Designing a helical minibinder against a DUF559 domain-containing protein

A surface that mixes hydrophobic side chains with charges and exposed loop backbone poses a chemical problem: a binder must cover the oily parts while compensating the polar groups it takes out of water. Our example is a site on a DUF559 domain-containing protein from the Microgenomates group, and the binder is an 85-residue helical miniprotein.

Target sequence: MKFPYNSPLMVDRRRQLRAQSSKPEDILWNQIKNNKLGFKFRRQYSIQSYVLDFFCPEKRINIEIDGRQHAKSLEYDQYRDRYMNALDIIVLRFSAQRIFHDLDTVIKEIMSLS

Starting binder sequence: SLQAALDSLRRFLDEEAEKYDARTRERIRRRQEVVAEFMKMARVVDGTGGEEERVLAGLVESLREHARRVVAEGARAKARAEAEQ

All structures and binding effects described here are computed predictions rather than measurements. Each step mutates the incumbent, the best design so far, and is judged against it.

Step 1. K40L replaces a charged lysine on binder helix 2 with leucine. The starting design has no reliable placement on the target, so Lys40 has no assignable partners. The mutant ranks worse and is dropped. Its placement is also uncertain, leaving no contacts to explain the loss.

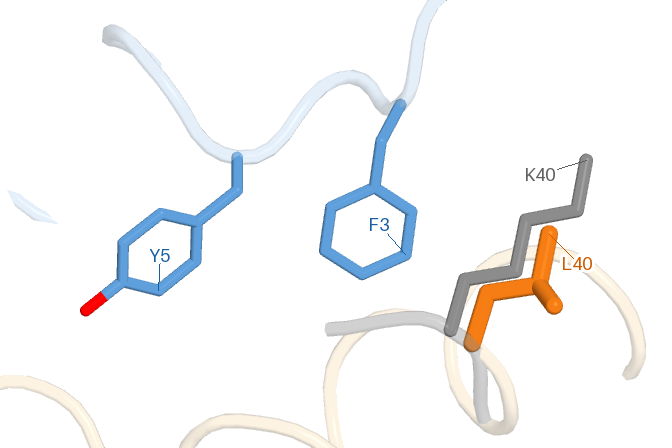
K40L near target Phe3 and Tyr5, with the old side chain gray, the new one orange and target residues blue. Only one of the repeated predictions is pictured each time, with dashes for its possible hydrogen bonds; the text follows the consensus of the predictions, so the two can differ.

Step 2. L59E puts a carboxylate on helix 3 in place of Leu59, whose contacts are likewise undefined. Predicted binding is reduced, and leucine stays. No dependable complex emerges; a charge may be costly at a hydrophobic position, but that is only a chemical guess.

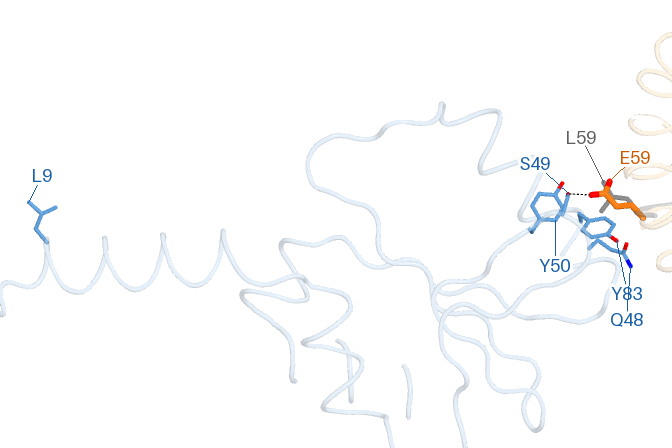
L59E with target Leu9, Gln48, Ser49, Tyr50 and Tyr83.

Step 3. V34I adds a methylene group to Val34 on helix 2, which has no established partner at this point. The predicted effect is negative, so the starting design remains the incumbent. With neither version reliably docked, the cause is unclear.

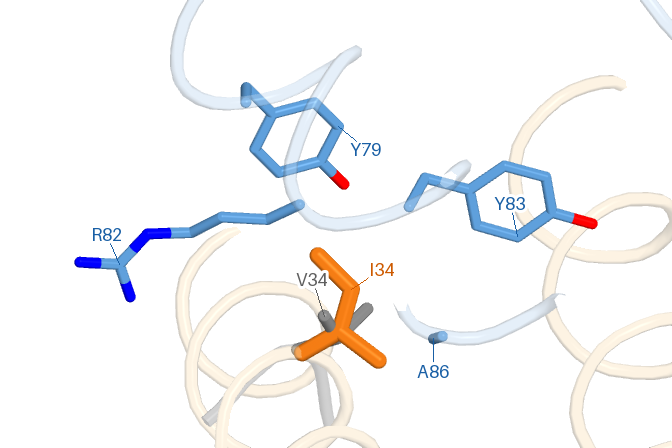
V34I with target Tyr79, Arg82, Tyr83 and Ala86.

Step 4. F38M exchanges the ring of Phe38 on helix 2, also without defined contacts, for a thioether chain. This design ranks better and becomes the incumbent. The binder now takes a well-defined position, with Met38 against target Tyr83. Flexible methionine may fit beside that tyrosine more easily than a rigid ring does.

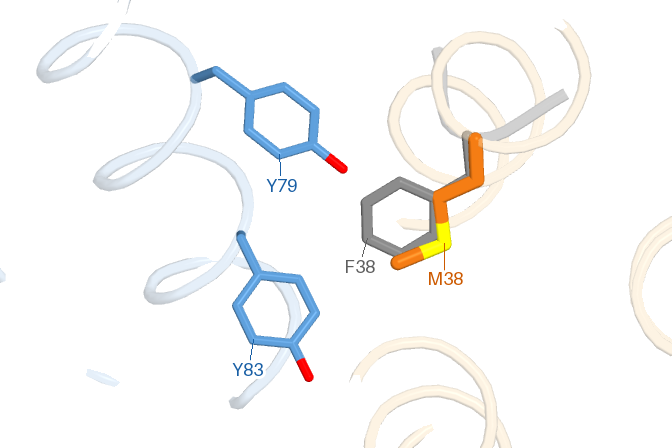
F38M with target Tyr79 and Tyr83.

Step 5. H66R substitutes arginine for His66 on helix 3, which rests against target Leu87. The result is a large predicted loss, and histidine is kept. The model can no longer place the binder reliably. A long, charged side chain probably suits this spot less well than the compact imidazole.

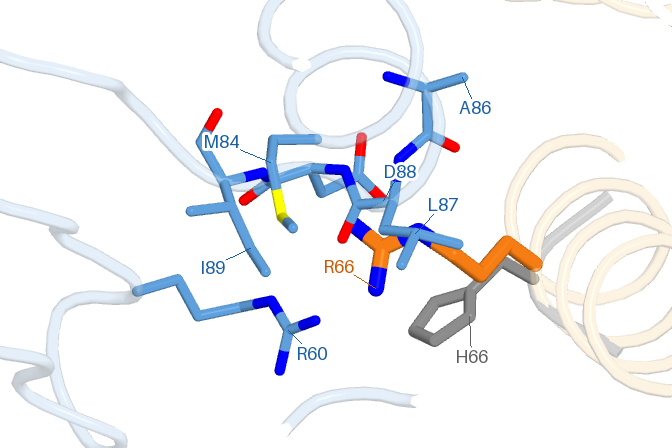
H66R overlaid on the earlier design's pose, near target Arg60, Ala86, Leu87 and Asp88.

Step 6. L63I converts Leu63 on helix 3, in contact with target Ala86, to its isomer. The mutant ranks far worse and is discarded. It has no well-defined binding mode. Since size and hydrophobicity hardly change, shape is the likely cause: isoleucine branches at the beta carbon, close to the helix backbone.

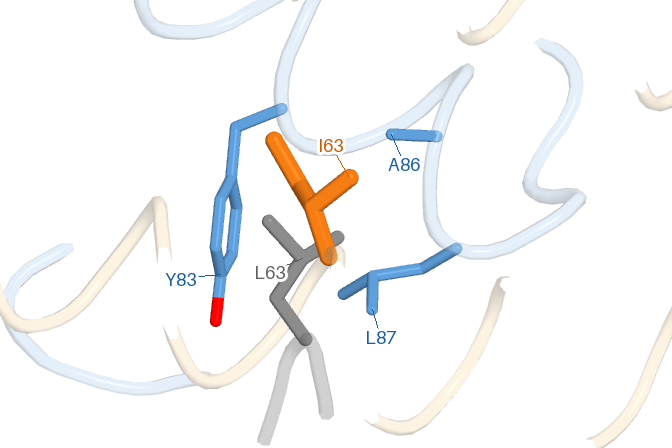
L63I with target Tyr83, Ala86 and Leu87.

Step 7. V55N introduces an amide on helix 3, where Val55 touches target Leu9. Predicted binding is improved, and the mutation is carried forward. Asn55 hydrogen-bonds to the backbone of Leu9 and lies against target Ser49. Loops often leave backbone groups unpaired, and satisfying one plausibly outweighs valine's hydrophobic contact.

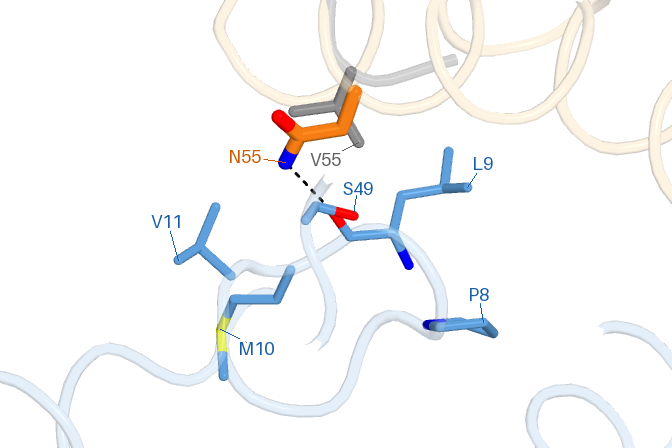
V55N with target Pro8, Leu9, Met10, Val11 and Ser49.

Step 8. E51L places leucine on helix 3 instead of Glu51, the salt-bridge partner of target Arg13. Predicted binding is essentially unchanged, so the incumbent stands. Leu51 finds no lasting partner on the target. The ion pair apparently contributes little, perhaps because water competes for both charges.

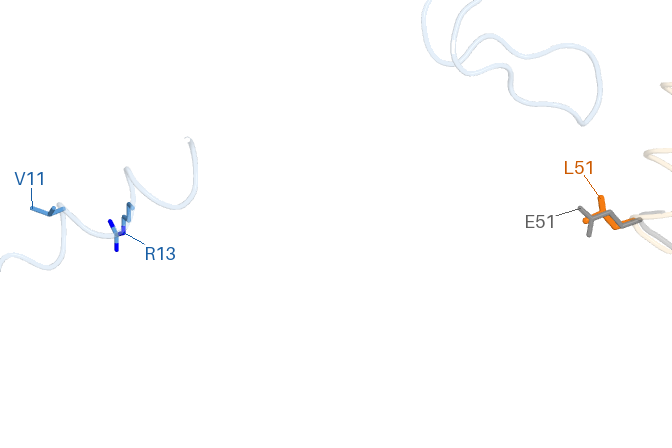
E51L with target Val11 and Arg13.

Step 9. L63T puts a smaller, hydroxyl-bearing residue where binder Leu63 meets target Ala86. The mutant is a much poorer predicted binder, and leucine remains. Its docking becomes uncertain. Threonine shares isoleucine's beta branch, which supports the inference that this position depends on leucine's shape or its stronger preference for a helix.

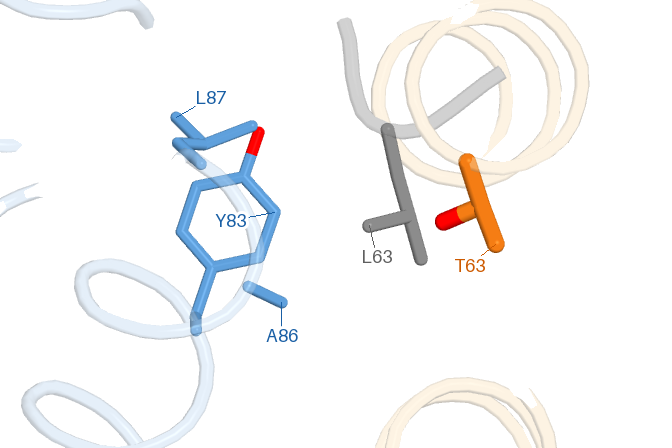
L63T overlaid on the earlier design's pose, with target Tyr83, Ala86 and Leu87.

Step 10. R27N shortens and neutralizes Arg27 on helix 2, which forms a salt bridge with target Asp88. The predicted effect is strongly negative, so arginine stays. Asn27 makes no persistent contact, and far along the helix binder Val45 loses touch with target Leu9. Unlike the pair in step 8, this salt bridge may help orient the whole binder.

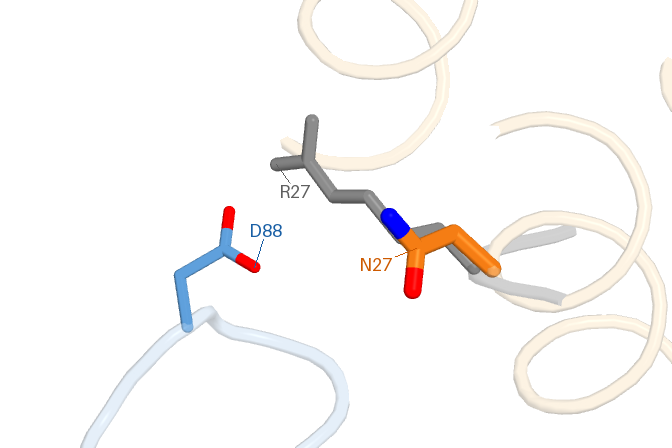
R27N with target Asp88.

Step 11. V34Q brings a longer, polar side chain to binder position 34, where valine now sits against target Arg82 and Tyr83. Predicted binding is greatly reduced, and the mutation is dropped. No trustworthy arrangement of the complex remains. Together with step 3, this suggests a tight space suited to a small hydrophobic residue.

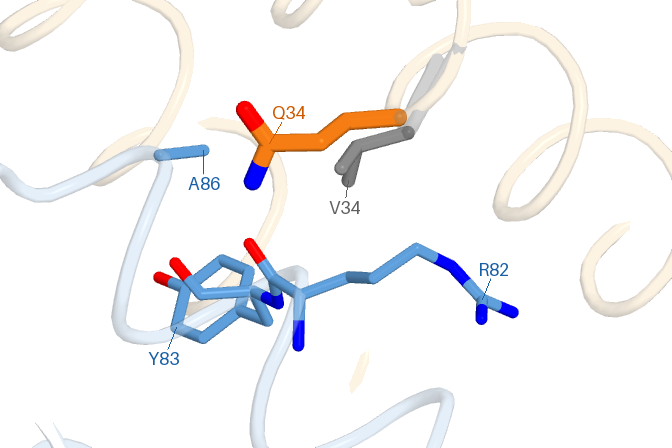
V34Q overlaid on the earlier design's pose, with target Arg82, Tyr83 and Ala86.

Step 12. E37R reverses the charge of Glu37 on helix 2, which touches target Tyr79 and pairs with target Arg82. This variant ranks far worse, leaving the incumbent in place. The binder loses its defined position, plausibly because attraction to Arg82 turns into repulsion.

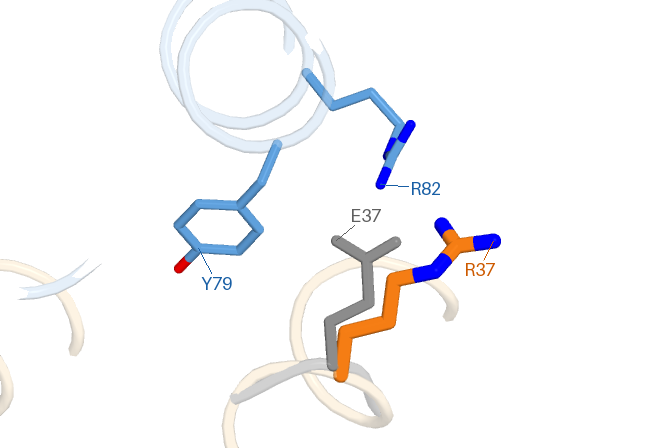
E37R overlaid on the earlier design's pose, with target Tyr79 and Arg82.

Step 13. S62T adds a methyl group to Ser62 on helix 3, a hydrogen-bond partner of target Gln48. It brings a predicted gain and joins the incumbent. Thr62 preserves the hydrogen bond and also reaches target Leu87. The methyl probably adds hydrophobic contact while the hydroxyl keeps its job, so beta branching is acceptable here, right next to position 63.

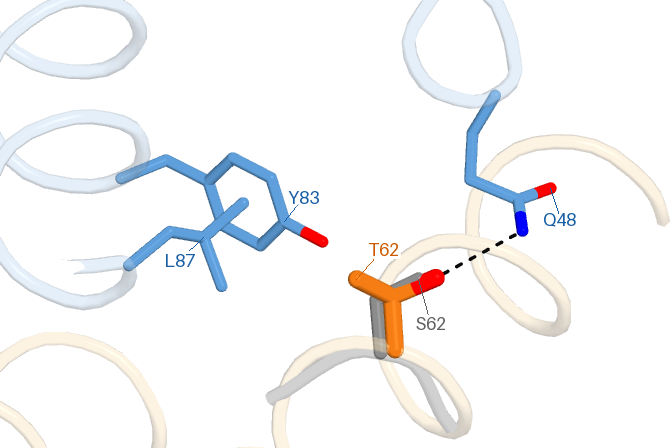
S62T with target Gln48, Tyr83 and Leu87.

Step 14. E37W installs an indole where binder Glu37 contacts target Tyr79 and forms its salt bridge with Arg82. The outcome is a predicted loss, and glutamate is retained. Trp37 still lies against Tyr79, but the ion pair is gone. Removing the charge costs less than reversing it, consistent with a preference for an acid opposite Arg82.

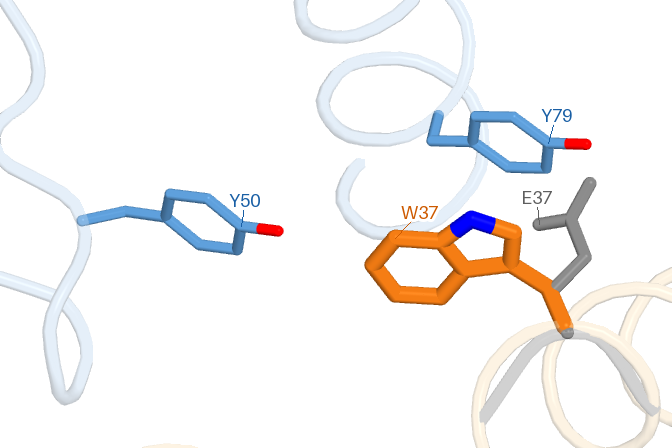
E37W with target Tyr50 and Tyr79, the earlier binder overlaid on the new pose.

Step 15. R31K swaps one positive residue for another on helix 2. Arg31 touches target Ala86, hydrogen-bonds to its backbone and forms a salt bridge with target Asp88. The mutant is a better predicted binder and takes over as incumbent. Lys31 retains only the backbone hydrogen bond. Elsewhere, however, binder His66 gains packing and a hydrogen bond with Asp88, and binder Glu52 gains a hydrogen bond to target Ser7. The slimmer lysine may free Asp88 for histidine and let the interface resettle.

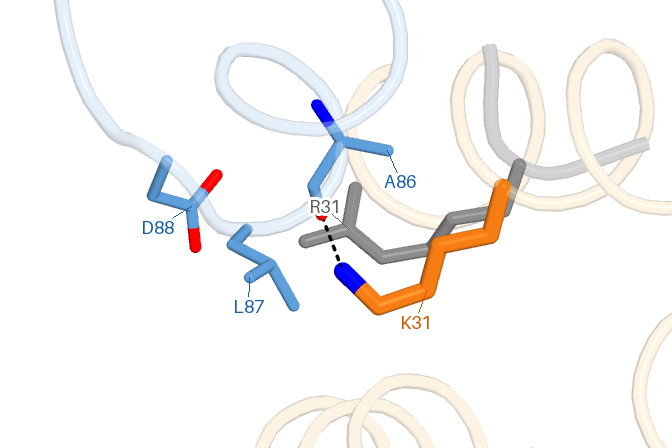
R31K with target Ala86, Leu87 and Asp88.

Step 16. H66L puts leucine in place of binder His66, which now contacts target Leu87 and Asp88 and hydrogen-bonds to the latter. The predicted loss is large, so histidine stays. The variant cannot be docked with confidence. Leucine's side chain forms no hydrogen bonds, yet arginine's can and is also disfavored, suggesting that ring shape and polarity both matter.

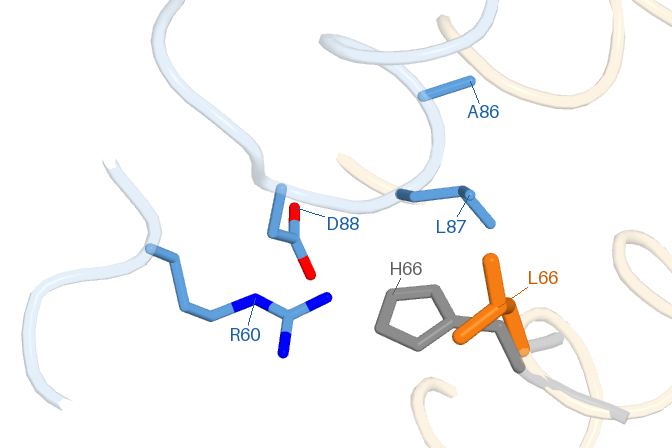
H66L overlaid on the earlier design's pose, with target Arg60, Ala86, Leu87 and Asp88.

The best design overall is the incumbent from step 15, carrying R31K/F38M/V55N/S62T. It ranks far better than the start, and its interface is predicted with confidence.

Final binder sequence: SLQAALDSLRRFLDEEAEKYDARTRERIRRKQEVVAEMMKMARVVDGTGGEEERNLAGLVETLREHARRVVAEGARAKARAEAEQ

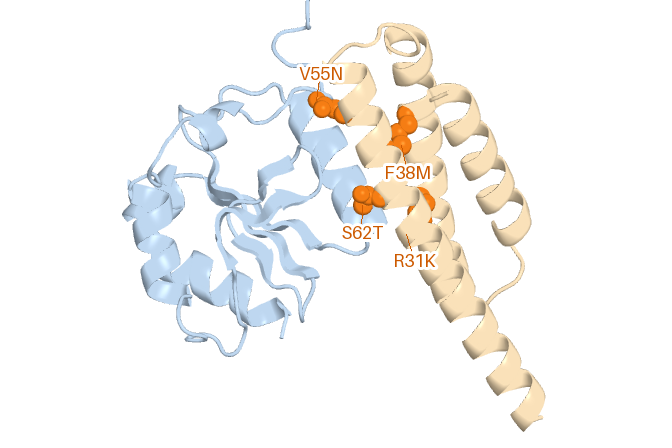
The final complex, with the target pale blue, the binder pale orange and the side chains of R31K/F38M/V55N/S62T as orange spheres.

What does this target want from a binder? The predictions favor closely fitted side chains along the target helix bearing Tyr83, Ala86 and Leu87: a small valine at binder position 34, a flexible methionine at 38, and leucines at 59 and 63. In the final model, binder Leu59 meets target Gln48, Tyr50 and Tyr83. Binder Met41, Val45 and Leu56 cover target Leu9, although no step tests them.

Around this hydrophobic center, the predictions favor specific polar partners. Binder Arg27 and His66 engage target Asp88, and binder Glu37 pairs with target Arg82. Lysine at 31 and asparagine at 55 hydrogen-bond to the target backbone, while threonine at 62 serves both target Gln48 and Leu87. The models argue against beta branching at 63, larger residues at 34, an acid at 59, loss of the charges at 27 and 37, and arginine or leucine at 66. Salt bridges need judging individually, since those from positions 31 and 51 appear dispensable.